The target, a prophage protein, poses a problem of mixed chemistry. Its site combines helices and loops, with oily methionines and phenylalanines lying near acidic and basic side chains. An antibody Fv has to cover the nonpolar surface without stranding polar groups that are otherwise solvated by water.

Target sequence: MVKKATKSLQFGGLTLELKITSRDVLNIEKRLGKSMMSLFMSGDGSMKLPPLNEMLIVLQGSNQTHGVSDSDILKAFGKYFDDEGHSPMELFSVLTDLFQDSGFFGKKDSASKTVLESAPVLDNQPKEDSDLL

Starting Fv: VH: QVQLVQSGAEVKKPGASVKVSCKASGYTFTDYDIHWVRQAPGQGLEWMGWINLLLGTTNYAQKFQGRVTMTRDTSISTAYMELSRLRSDDTAVYYCARIPSGLLSILRPYFDYWGQGTLVTVSS VL: DIQMTQSPSSLSASVGDRVTITCRASQSVVKFLNWYQQKPGKAPKLLIYAASKLESGVPSRFSGSGSGTDFTLTISSLQPEDFATYYCQQLLLGISTFGQGTKVEIK

Co-folded model of the target and the binder:
Amino acid sequence: MVKKATKSLQFGGLTLELKITSRDVLNIEKRLGKSMMSLFMSGDGSMKLPPLNEMLIVLQGSNQTHGVSDSDILKAFGKYFDDEGHSPMELFSVLTDLFQDSGFFGKKDSASKTVLESAPVLDNQPKEDSDLL
Amino acid sequence: QVQLVQSGAEVKKPGASVKVSCKASGYTFTDYDIHWVRQAPGQGLEWMGWINLLLGTTNYAQKFQGRVTMTRDTSISTAYMELSRLRSDDTAVYYCARIPSGLLSILRPYFDYWGQGTLVTVSS
Amino acid sequence: DIQMTQSPSSLSASVGDRVTITCRASQSVVKFLNWYQQKPGKAPKLLIYAASKLESGVPSRFSGSGSGTDFTLTISSLQPEDFATYYCQQLLLGISTFGQGTKVEIK
């Protein structure tokens, strides 16, 4: 089994190293006040684009780069959209890749076969952290 | 095996309505959304809209809003598309296709299985 | 509405040729783009999803690339069974648009 490395994102003058671990999910859900599974879902069964503040909570919660504050994220957010010309759909795409790569929200059948050939999905939580619980 | 089996070909006059059925088998019907796509003779694919099969909620392409109705009967695992006020340019093969509902569509963001198609001919 | 424009509308090629088909979106679809193959009288069949990910069971001679507005489907060495019409599809939050198609013909 091969653990997934972080993904690098240039975000408004920051370089964010992104990965969703099981510990990250707990912290993110605490800040959201709701399940991460509900983030992309409407009550009518359709997928939705999350509000930008919720996407930023997930982005910061997924960031493995040390020393990046919420204030740093908000400042970079302005640059990312206003100066760098990115869209909310681009940020959404980053988040969906993180969810898919994490394996936390399930695996597709073809992805499971691919993982056996190249890289089985591993939980995103360090073994030491699992032992504390 | 996953199958989507559609109702047979139909010939209609302008101004009539047509209702095409799509019967699913080999999987849990309500785990997937059904999309409808049509293809006029010699033309490309045209997306019409979709229905969530658990809740019955729909989203239609703007071109068809007001003329299309998508429904389902979960007891017989069947989705329906009804197009009203038919015109000669509605002559096409009509397909149903599935995609996972909700969050699983992140993993499989495509139509993996399609019905065989239903030819609807609109002529005066 | 996002419009998808494919190029070329048709092409003729020989077995063994490298074939390239392009798809342009009227606005960015990021990586939410799929490629389908359709043979006469048949429903479309998925080849590529998320711009570049190969569907299970699809031969490795098929590849996809691009992001944003410009996307490419490549067949590295055309086989007899590859003569068909190819469609790009954007599919984003349950809303979809297809390109007009590219017919790949022998010779």

All structures and binding effects here are computed estimates, and only experiments could confirm them. Binder residues carry a VH or VL label and are numbered sequentially along each chain; unlabelled residues belong to the target. Each round mutates the reference, meaning the best design so far.

## Round 1: VH 52, 55 and 107

Q: In what direction, if any, would VH N52E + L55F + L107F move predicted binding?

A: Sharply downward. In the reference, VH Asn52 and VH Leu55 of CDR-H2 lie by Asp44, while VH Leu107 of CDR-H3 rests on Gln100 and Lys108. The mutant has no reliable modelled pose. A glutamate near Asp44 could be repelled, or the rings could be too bulky, but the causes cannot be separated.

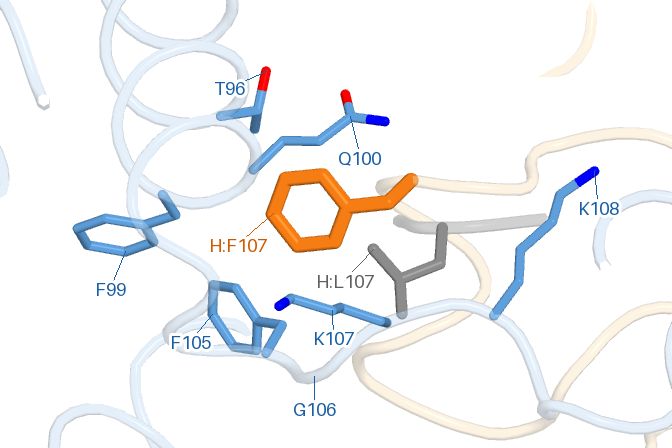
VH L107F near Gln100, Phe105 and Lys108, with the old side chain gray, the new one orange and target residues blue. Only one of the repeated predictions is pictured each time, with dashes for its possible hydrogen bonds; the text counts only contacts that most of the models share.

## Round 2: VH 107

Q: Does VH L107P hurt predicted binding?

A: Yes, badly, and again the complex cannot be placed with confidence. Proline shortens the reach toward Gln100 and Lys108 and constrains the backbone. Both substitutes tried here appear in much weaker designs, suggesting that leucine's shape suits the position.

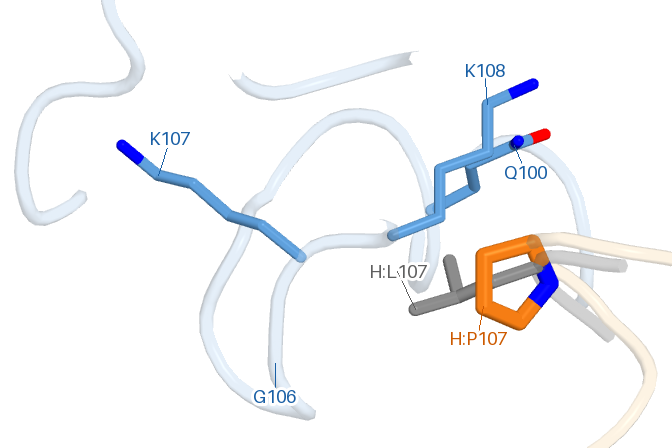
VH L107P overlaid on the earlier pose, near Gln100 and Lys108.

## Round 3: VH 103

Q: How does VH L103F affect the computed favourability of binding?

A: It goes up, and this becomes the reference. VH Leu103 in CDR-H3 sits against Met37, Phe40 and Phe105. Phenylalanine keeps those partners and reaches Phe99, probably filling the hydrophobic patch more completely. The gain comes even though the pose adjusts and VL Tyr49 stops packing against Lys108.

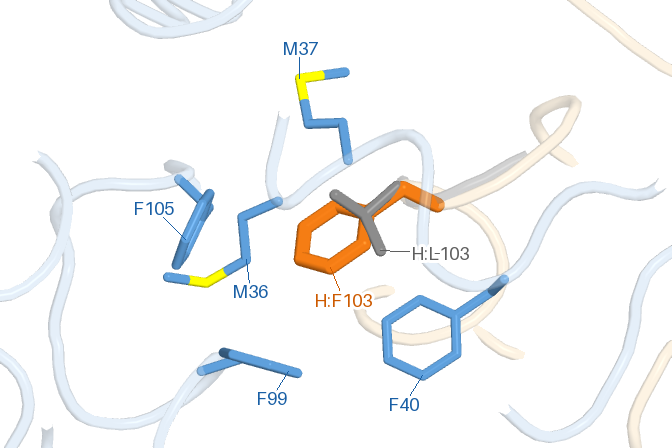
VH L103F among Met37, Phe40, Phe99 and Phe105, with the old binder overlaid on the new pose.

## Round 4: VL 32

Q: What's the verdict on VL F32G?

A: Very unfavourable, with much weaker predicted binding. VL Phe32 in CDR-L1 covers Phe92 and Ser93 on a target helix, and glycine has no side chain to replace it. The binder shifts, and the salt bridge to Asp97 passes from VL Lys31 to VL Lys53. Losing the ring's packing is the likely cost.

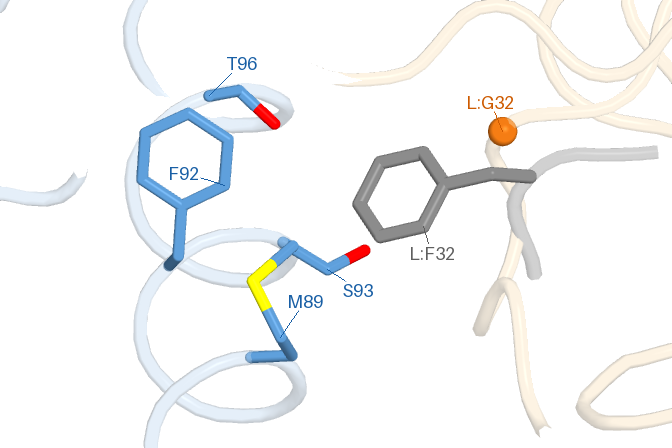
VL F32G beside Met89, Phe92, Ser93 and Thr96.

## Round 5: VH 32 and 108, VL 31

Q: Which way would VH Y32G + R108S + VL K31D move predicted binding?

A: Far downward, leaving no dependable pose. VH Tyr32 has no stable contact to lose, but VH Arg108 lies against Lys108, and VL Lys31, although near Lys7, pairs with Asp97. An aspartate there would replace that attraction with repulsion, a plausible cause that is not tested alone.

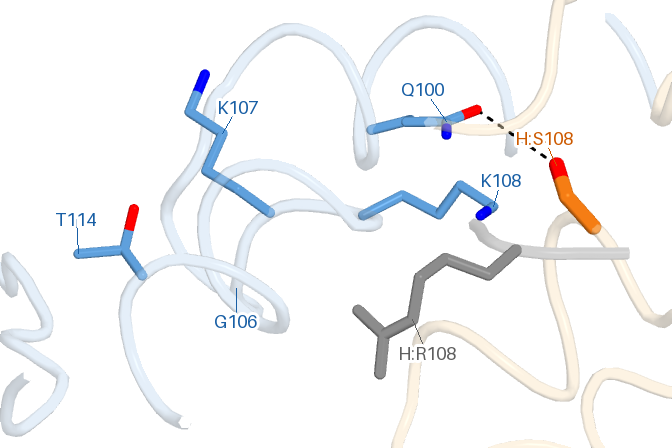
VH R108S near Gln100, Lys107 and Lys108.

## Round 6: VH 105 and 109

Q: Does VH S105I + P109T hurt modelled binding?

A: Yes, severely. VH Ile105 presses on Met47, which the serine only grazes, while VH Thr109 loses the proline's faint touch on Gln100. As the pose moves, VH Ile106 leaves Met47 and VL Leu93 leaves Phe92. The added bulk or the missing proline may reshape CDR-H3 at the expense of existing packing.

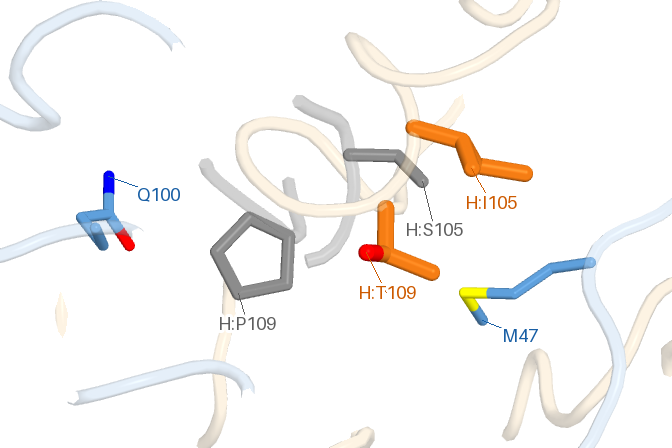
VH S105I + P109T with Met47 and Gln100.

## Round 7: VH 103

Q: How is the predicted favourability of binding affected by VH F103N?

A: It drops steeply. Asparagine hydrogen-bonds to the Met37 backbone and touches Met37, Phe40 and Met41, but gives up Phe99 and Phe105. VL Leu93 also slips off Leu49. A hydrogen bond apparently cannot repay the loss of a ring in such oily surroundings.

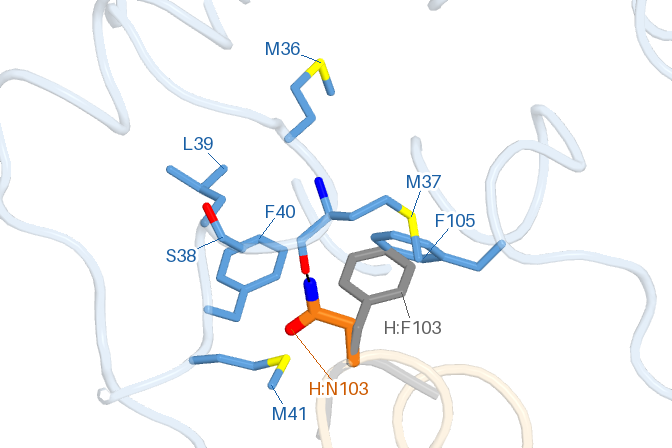
VH F103N near Met37, Phe40, Met41 and Phe105.

## Round 8: VH 59 and 108

Q: What's the verdict on VH N59T + R108I?

A: Favourable: predicted binding improves, and both mutations enter the reference. VH 59 makes no lasting contact either way. VH Arg108 lies against Lys108, whereas isoleucine only brushes Lys113. In the adjusted pose, VH Phe103 gains Met36, VH Leu104 gains Met37 and VH Tyr110 hydrogen-bonds to Lys108, though VH Ile106 leaves Met47. Removing a positive charge beside a lysine may help, but neither mutation is isolated.

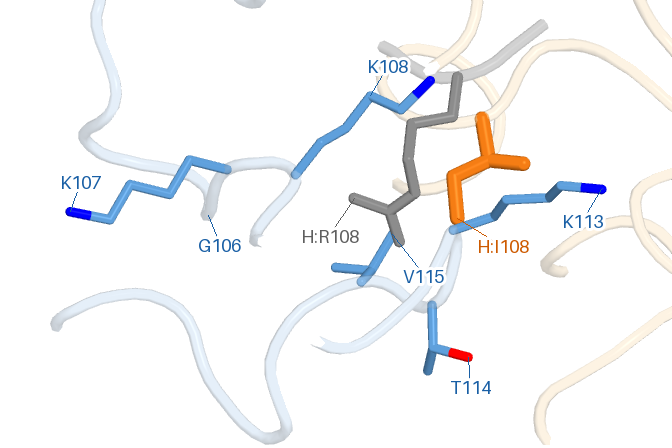
VH R108I near Lys107, Lys108 and Lys113.

## Round 9: VH 52, 55 and 108

Q: In what direction would VH N52S + L55F + I108P move computed binding?

A: Strongly downward. VH Ser52 loses the asparagine's light contact with Gly45, while VH Phe55 spreads from Asp44 onto Met41 and Gly45. VH Pro108 grazes Gln100 instead of Lys113. VH Leu107 gains Thr96 and Phe99, but VH Leu104 loses Met37, and VH Ile106 loses Phe99 and its backbone hydrogen bond to Gln100. Proline may distort CDR-H3, though the CDR-H2 changes could also contribute.

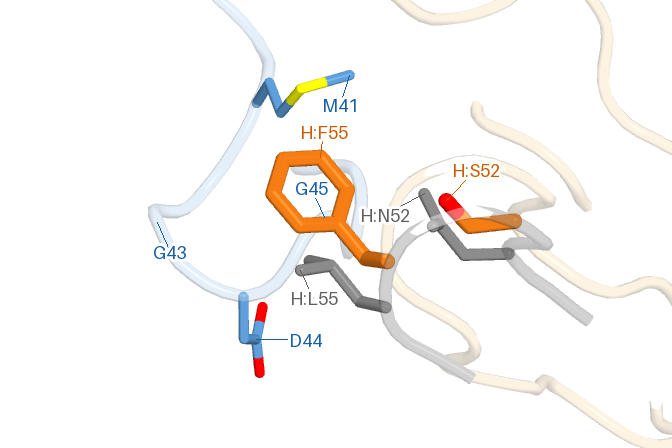
VH L55F + N52S beside Met41, Asp44 and Gly45.

## Round 10: VH 55, 102 and 103

Q: Does VH L55T + G102D + F103W hurt predicted binding?

A: Yes, greatly. VH Thr55 adds a hydrogen bond to the Asp44 backbone, and VH Asp102 puts a charge against Met41, which glycine merely skims. VH Trp103 keeps Met37 and Phe105 but loses Met36, Phe40 and Phe99, and VH Leu104 comes off Met37. An oversized ring and a carboxylate on nonpolar surface are both suspects.

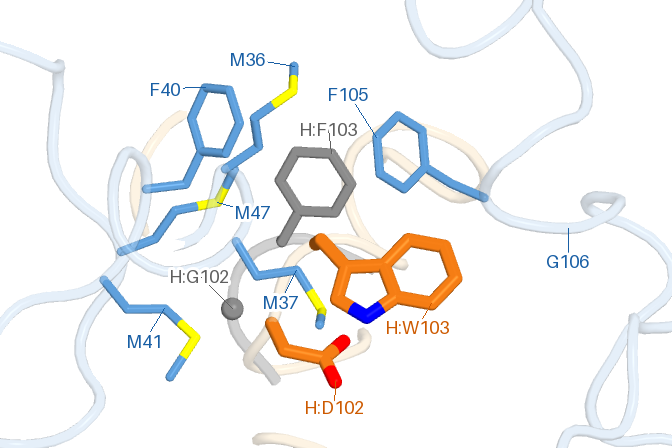
VH F103W + G102D near Met37, Phe40, Met41 and Phe105.

## Round 11: VH 105 and VL 92

Q: How does VH S105A + VL L92N affect the modelled favourability of binding?

A: It goes down. Alanine at VH 105 skims Met47 just as serine does. In CDR-L3, VL Leu92 nestles against Met89 and Phe92, which the shorter, polar asparagine hardly reaches. That lost hydrophobic contact is the likelier explanation.

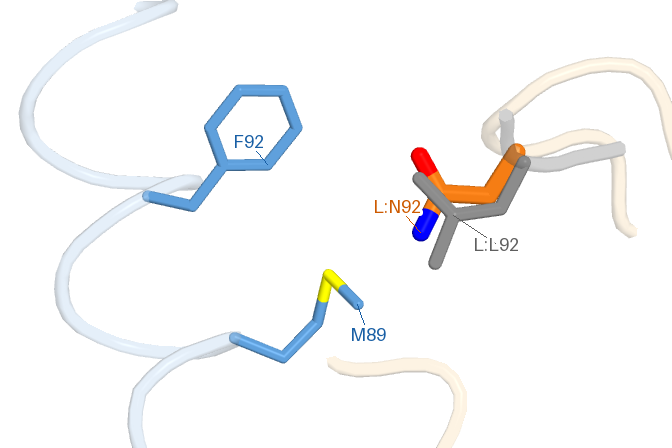
VL L92N beside Met89 and Phe92.

## Round 12: VH 103 and 108

Q: What's the verdict on VH F103L + I108K?

A: Unfavourable, with weaker predicted binding. VH Leu103 picks up Met41 but loses Met36 and Phe99, and VH Lys108 brings a positive charge back near the target's Lys108. VH Ile106 trades Phe40 and Phe99 for Met47 and Phe105, while VH Leu104 leaves Met37. The result agrees with round 3, although the lysine may share the blame.

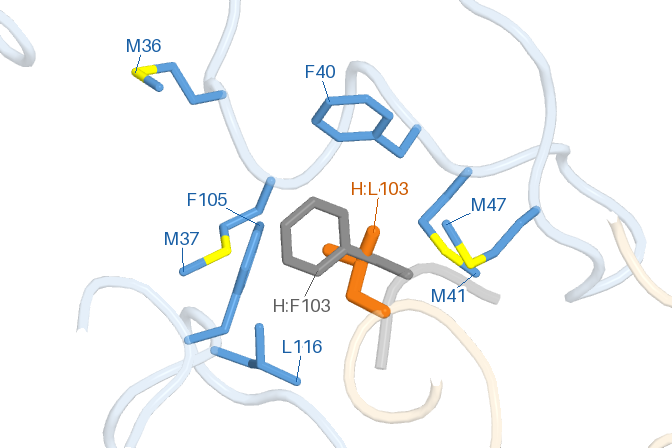
VH F103L among Met36, Met37, Phe40, Met41 and Phe105.

## Round 13: VH 99

Q: In what direction, if any, would VH I99T move predicted binding?

A: It stays about level, so the reference stands. Neither side chain holds a target contact at this position, at the base of CDR-H3. VH Leu104 moves from Met37 to Gly106, and VH Ile106 from Thr96 and Phe99 to Met47 and Phe92. These exchanges seem to cancel.

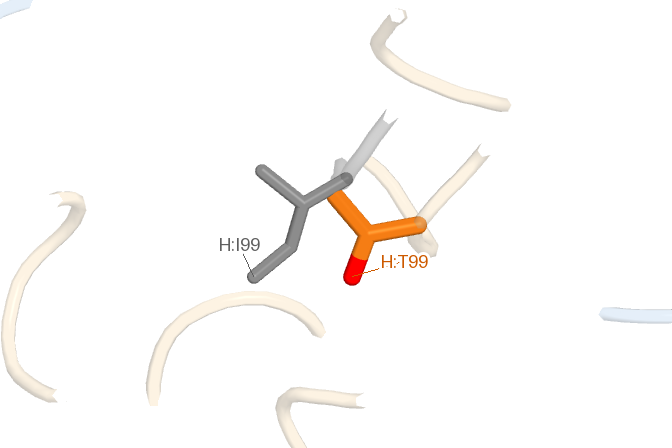
VH I99T, with no target residue close enough to draw.

## Round 14: VH 103, VL 93 and 94

Q: Does VH F103L + VL L93V + G94D hurt computed binding?

A: Yes, heavily. VH Leu103 again lacks Met36 and Phe99, and VH Leu104 loses Met37. In CDR-L3, VL Val93 keeps Met47 and Lys48 but falls short of Leu49, while VL Asp94 loses glycine's slight contact with Met47. Thinner packing on both chains probably adds up, and the new charge may cost more.

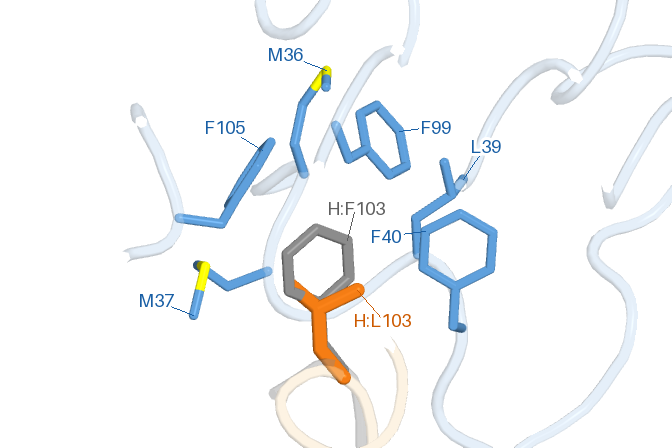
VH F103L near Met36, Met37, Phe40, Phe99 and Phe105.

## Round 15: VH 112

Q: How is the predicted favourability of binding affected by VH D112T?

A: It falls. VH Asp112 only brushes Lys113, whereas threonine lies against Asp109 and Ser110 and hydrogen-bonds to the Asp109 backbone. VH Arg98 and VH Pro100 also engage Asp109, and VH Leu104 swaps Met37 for Gly106. However, VH Ile106 loses Thr96 and Phe99. The new, largely polar contacts may be worth less than the helix packing they displace.

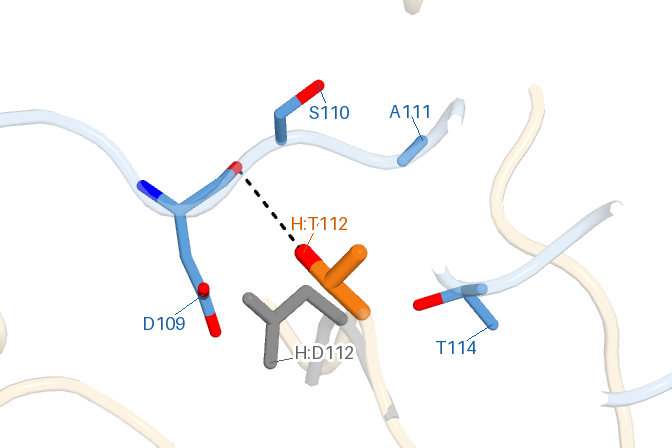
VH D112T near Asp109 and Ser110, with the old binder overlaid on the new pose.

## Round 16: VH 31

Q: What's the verdict on VH D31N?

A: Neutral. Predicted binding is essentially unchanged, and the mutation is not kept. VH Asp31 in CDR-H1 has no stable partner, and asparagine only just reaches Glu117. VH Leu104 gains Leu116 without evident benefit. The position seems too peripheral for its charge to matter much.

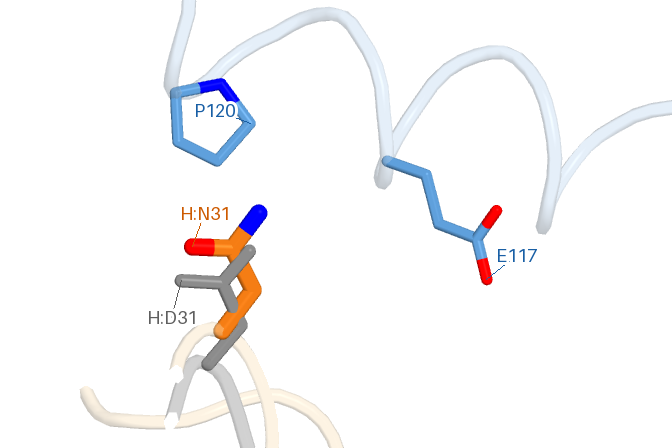
VH D31N near Glu117 and Pro120.

## Round 17: VH 31, 54 and 110

Q: Which way would VH D31N + L54K + Y110H move predicted binding?

A: Upward, and all three mutations join the reference. VH 31 and VH 54 have no persistent contacts before or after. VH His110 keeps tyrosine's hydrogen bond to Lys108 and also packs against it. VH Leu104 moves from Met37 to Gly106 and Lys107, VH Ile106 gains Met47 but loses Thr96, and VH Phe103 loses Phe99. Since VH D31N alone is neutral, the other mutations probably matter more. Histidine offers the more direct explanation, but it is not isolated.

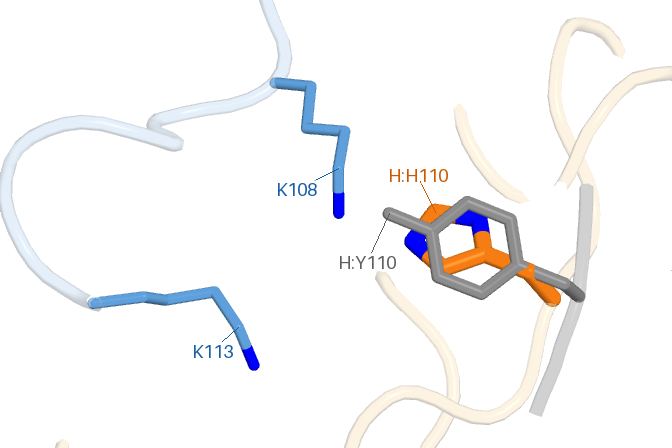
VH Y110H beside Lys108 and Lys113.

## What the predictions favour

The best design comes from round 17 and carries VH D31N + L54K + N59T + L103F + R108I + Y110H, with VL unchanged. It is predicted to bind far better than the starting Fv, through a confidently modelled interface.

Final Fv: VH: QVQLVQSGAEVKKPGASVKVSCKASGYTFTNYDIHWVRQAPGQGLEWMGWINLKLGTTTYAQKFQGRVTMTRDTSISTAYMELSRLRSDDTAVYYCARIPSGFLSILIPHFDYWGQGTLVTVSS VL: DIQMTQSPSSLSASVGDRVTITCRASQSVVKFLNWYQQKPGKAPKLLIYAASKLESGVPSRFSGSGSGTDFTLTISSLQPEDFATYYCQQLLLGISTFGQGTKVEIK

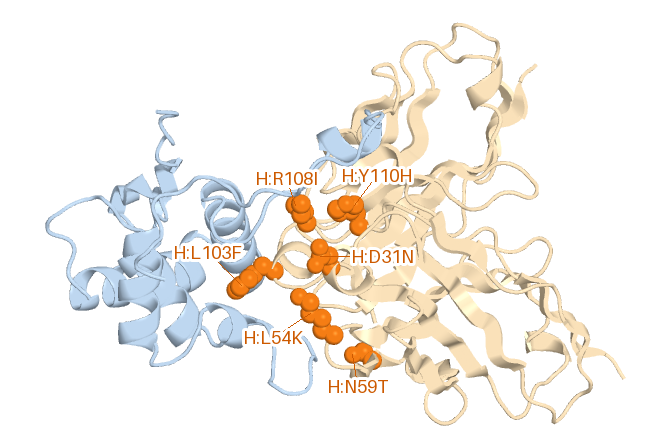
The final complex, with the target pale blue, the binder pale orange and side chains that differ from the start as orange spheres.

The predictions favour a hydrophobic centre supplied by CDR-H3. The clearest preference is for phenylalanine at VH 103, against Met36, Met37, Phe40 and Phe105. Beside it, VH Ile106 covers Phe40, Met41, Met47 and Phe92, and VH Leu107 covers Thr96, Phe99 and Gln100. The light chain extends this surface with a ring at VL 32 and leucines at VL 92 and 93, spanning Met89, Phe92 and the Met47 loop.

Around that centre, the favoured design supplies matched polar partners. VL Lys31 pairs with Asp97, VH Thr57 hydrogen-bonds to the Asp44 backbone, and VH His110 and VL Glu55 engage Lys108, with an uncharged isoleucine alongside at VH 108.

The predictions argue against a smaller or polar residue at VH 103, removing the ring at VL 32, proline at VH 107, and trading hydrophobic packing for an extra hydrogen bond. With less certainty, because these changes come in combinations, they also discourage tryptophan at VH 103, shorter side chains at VL 92 and 93, and new charges placed against methionines or like-charged residues.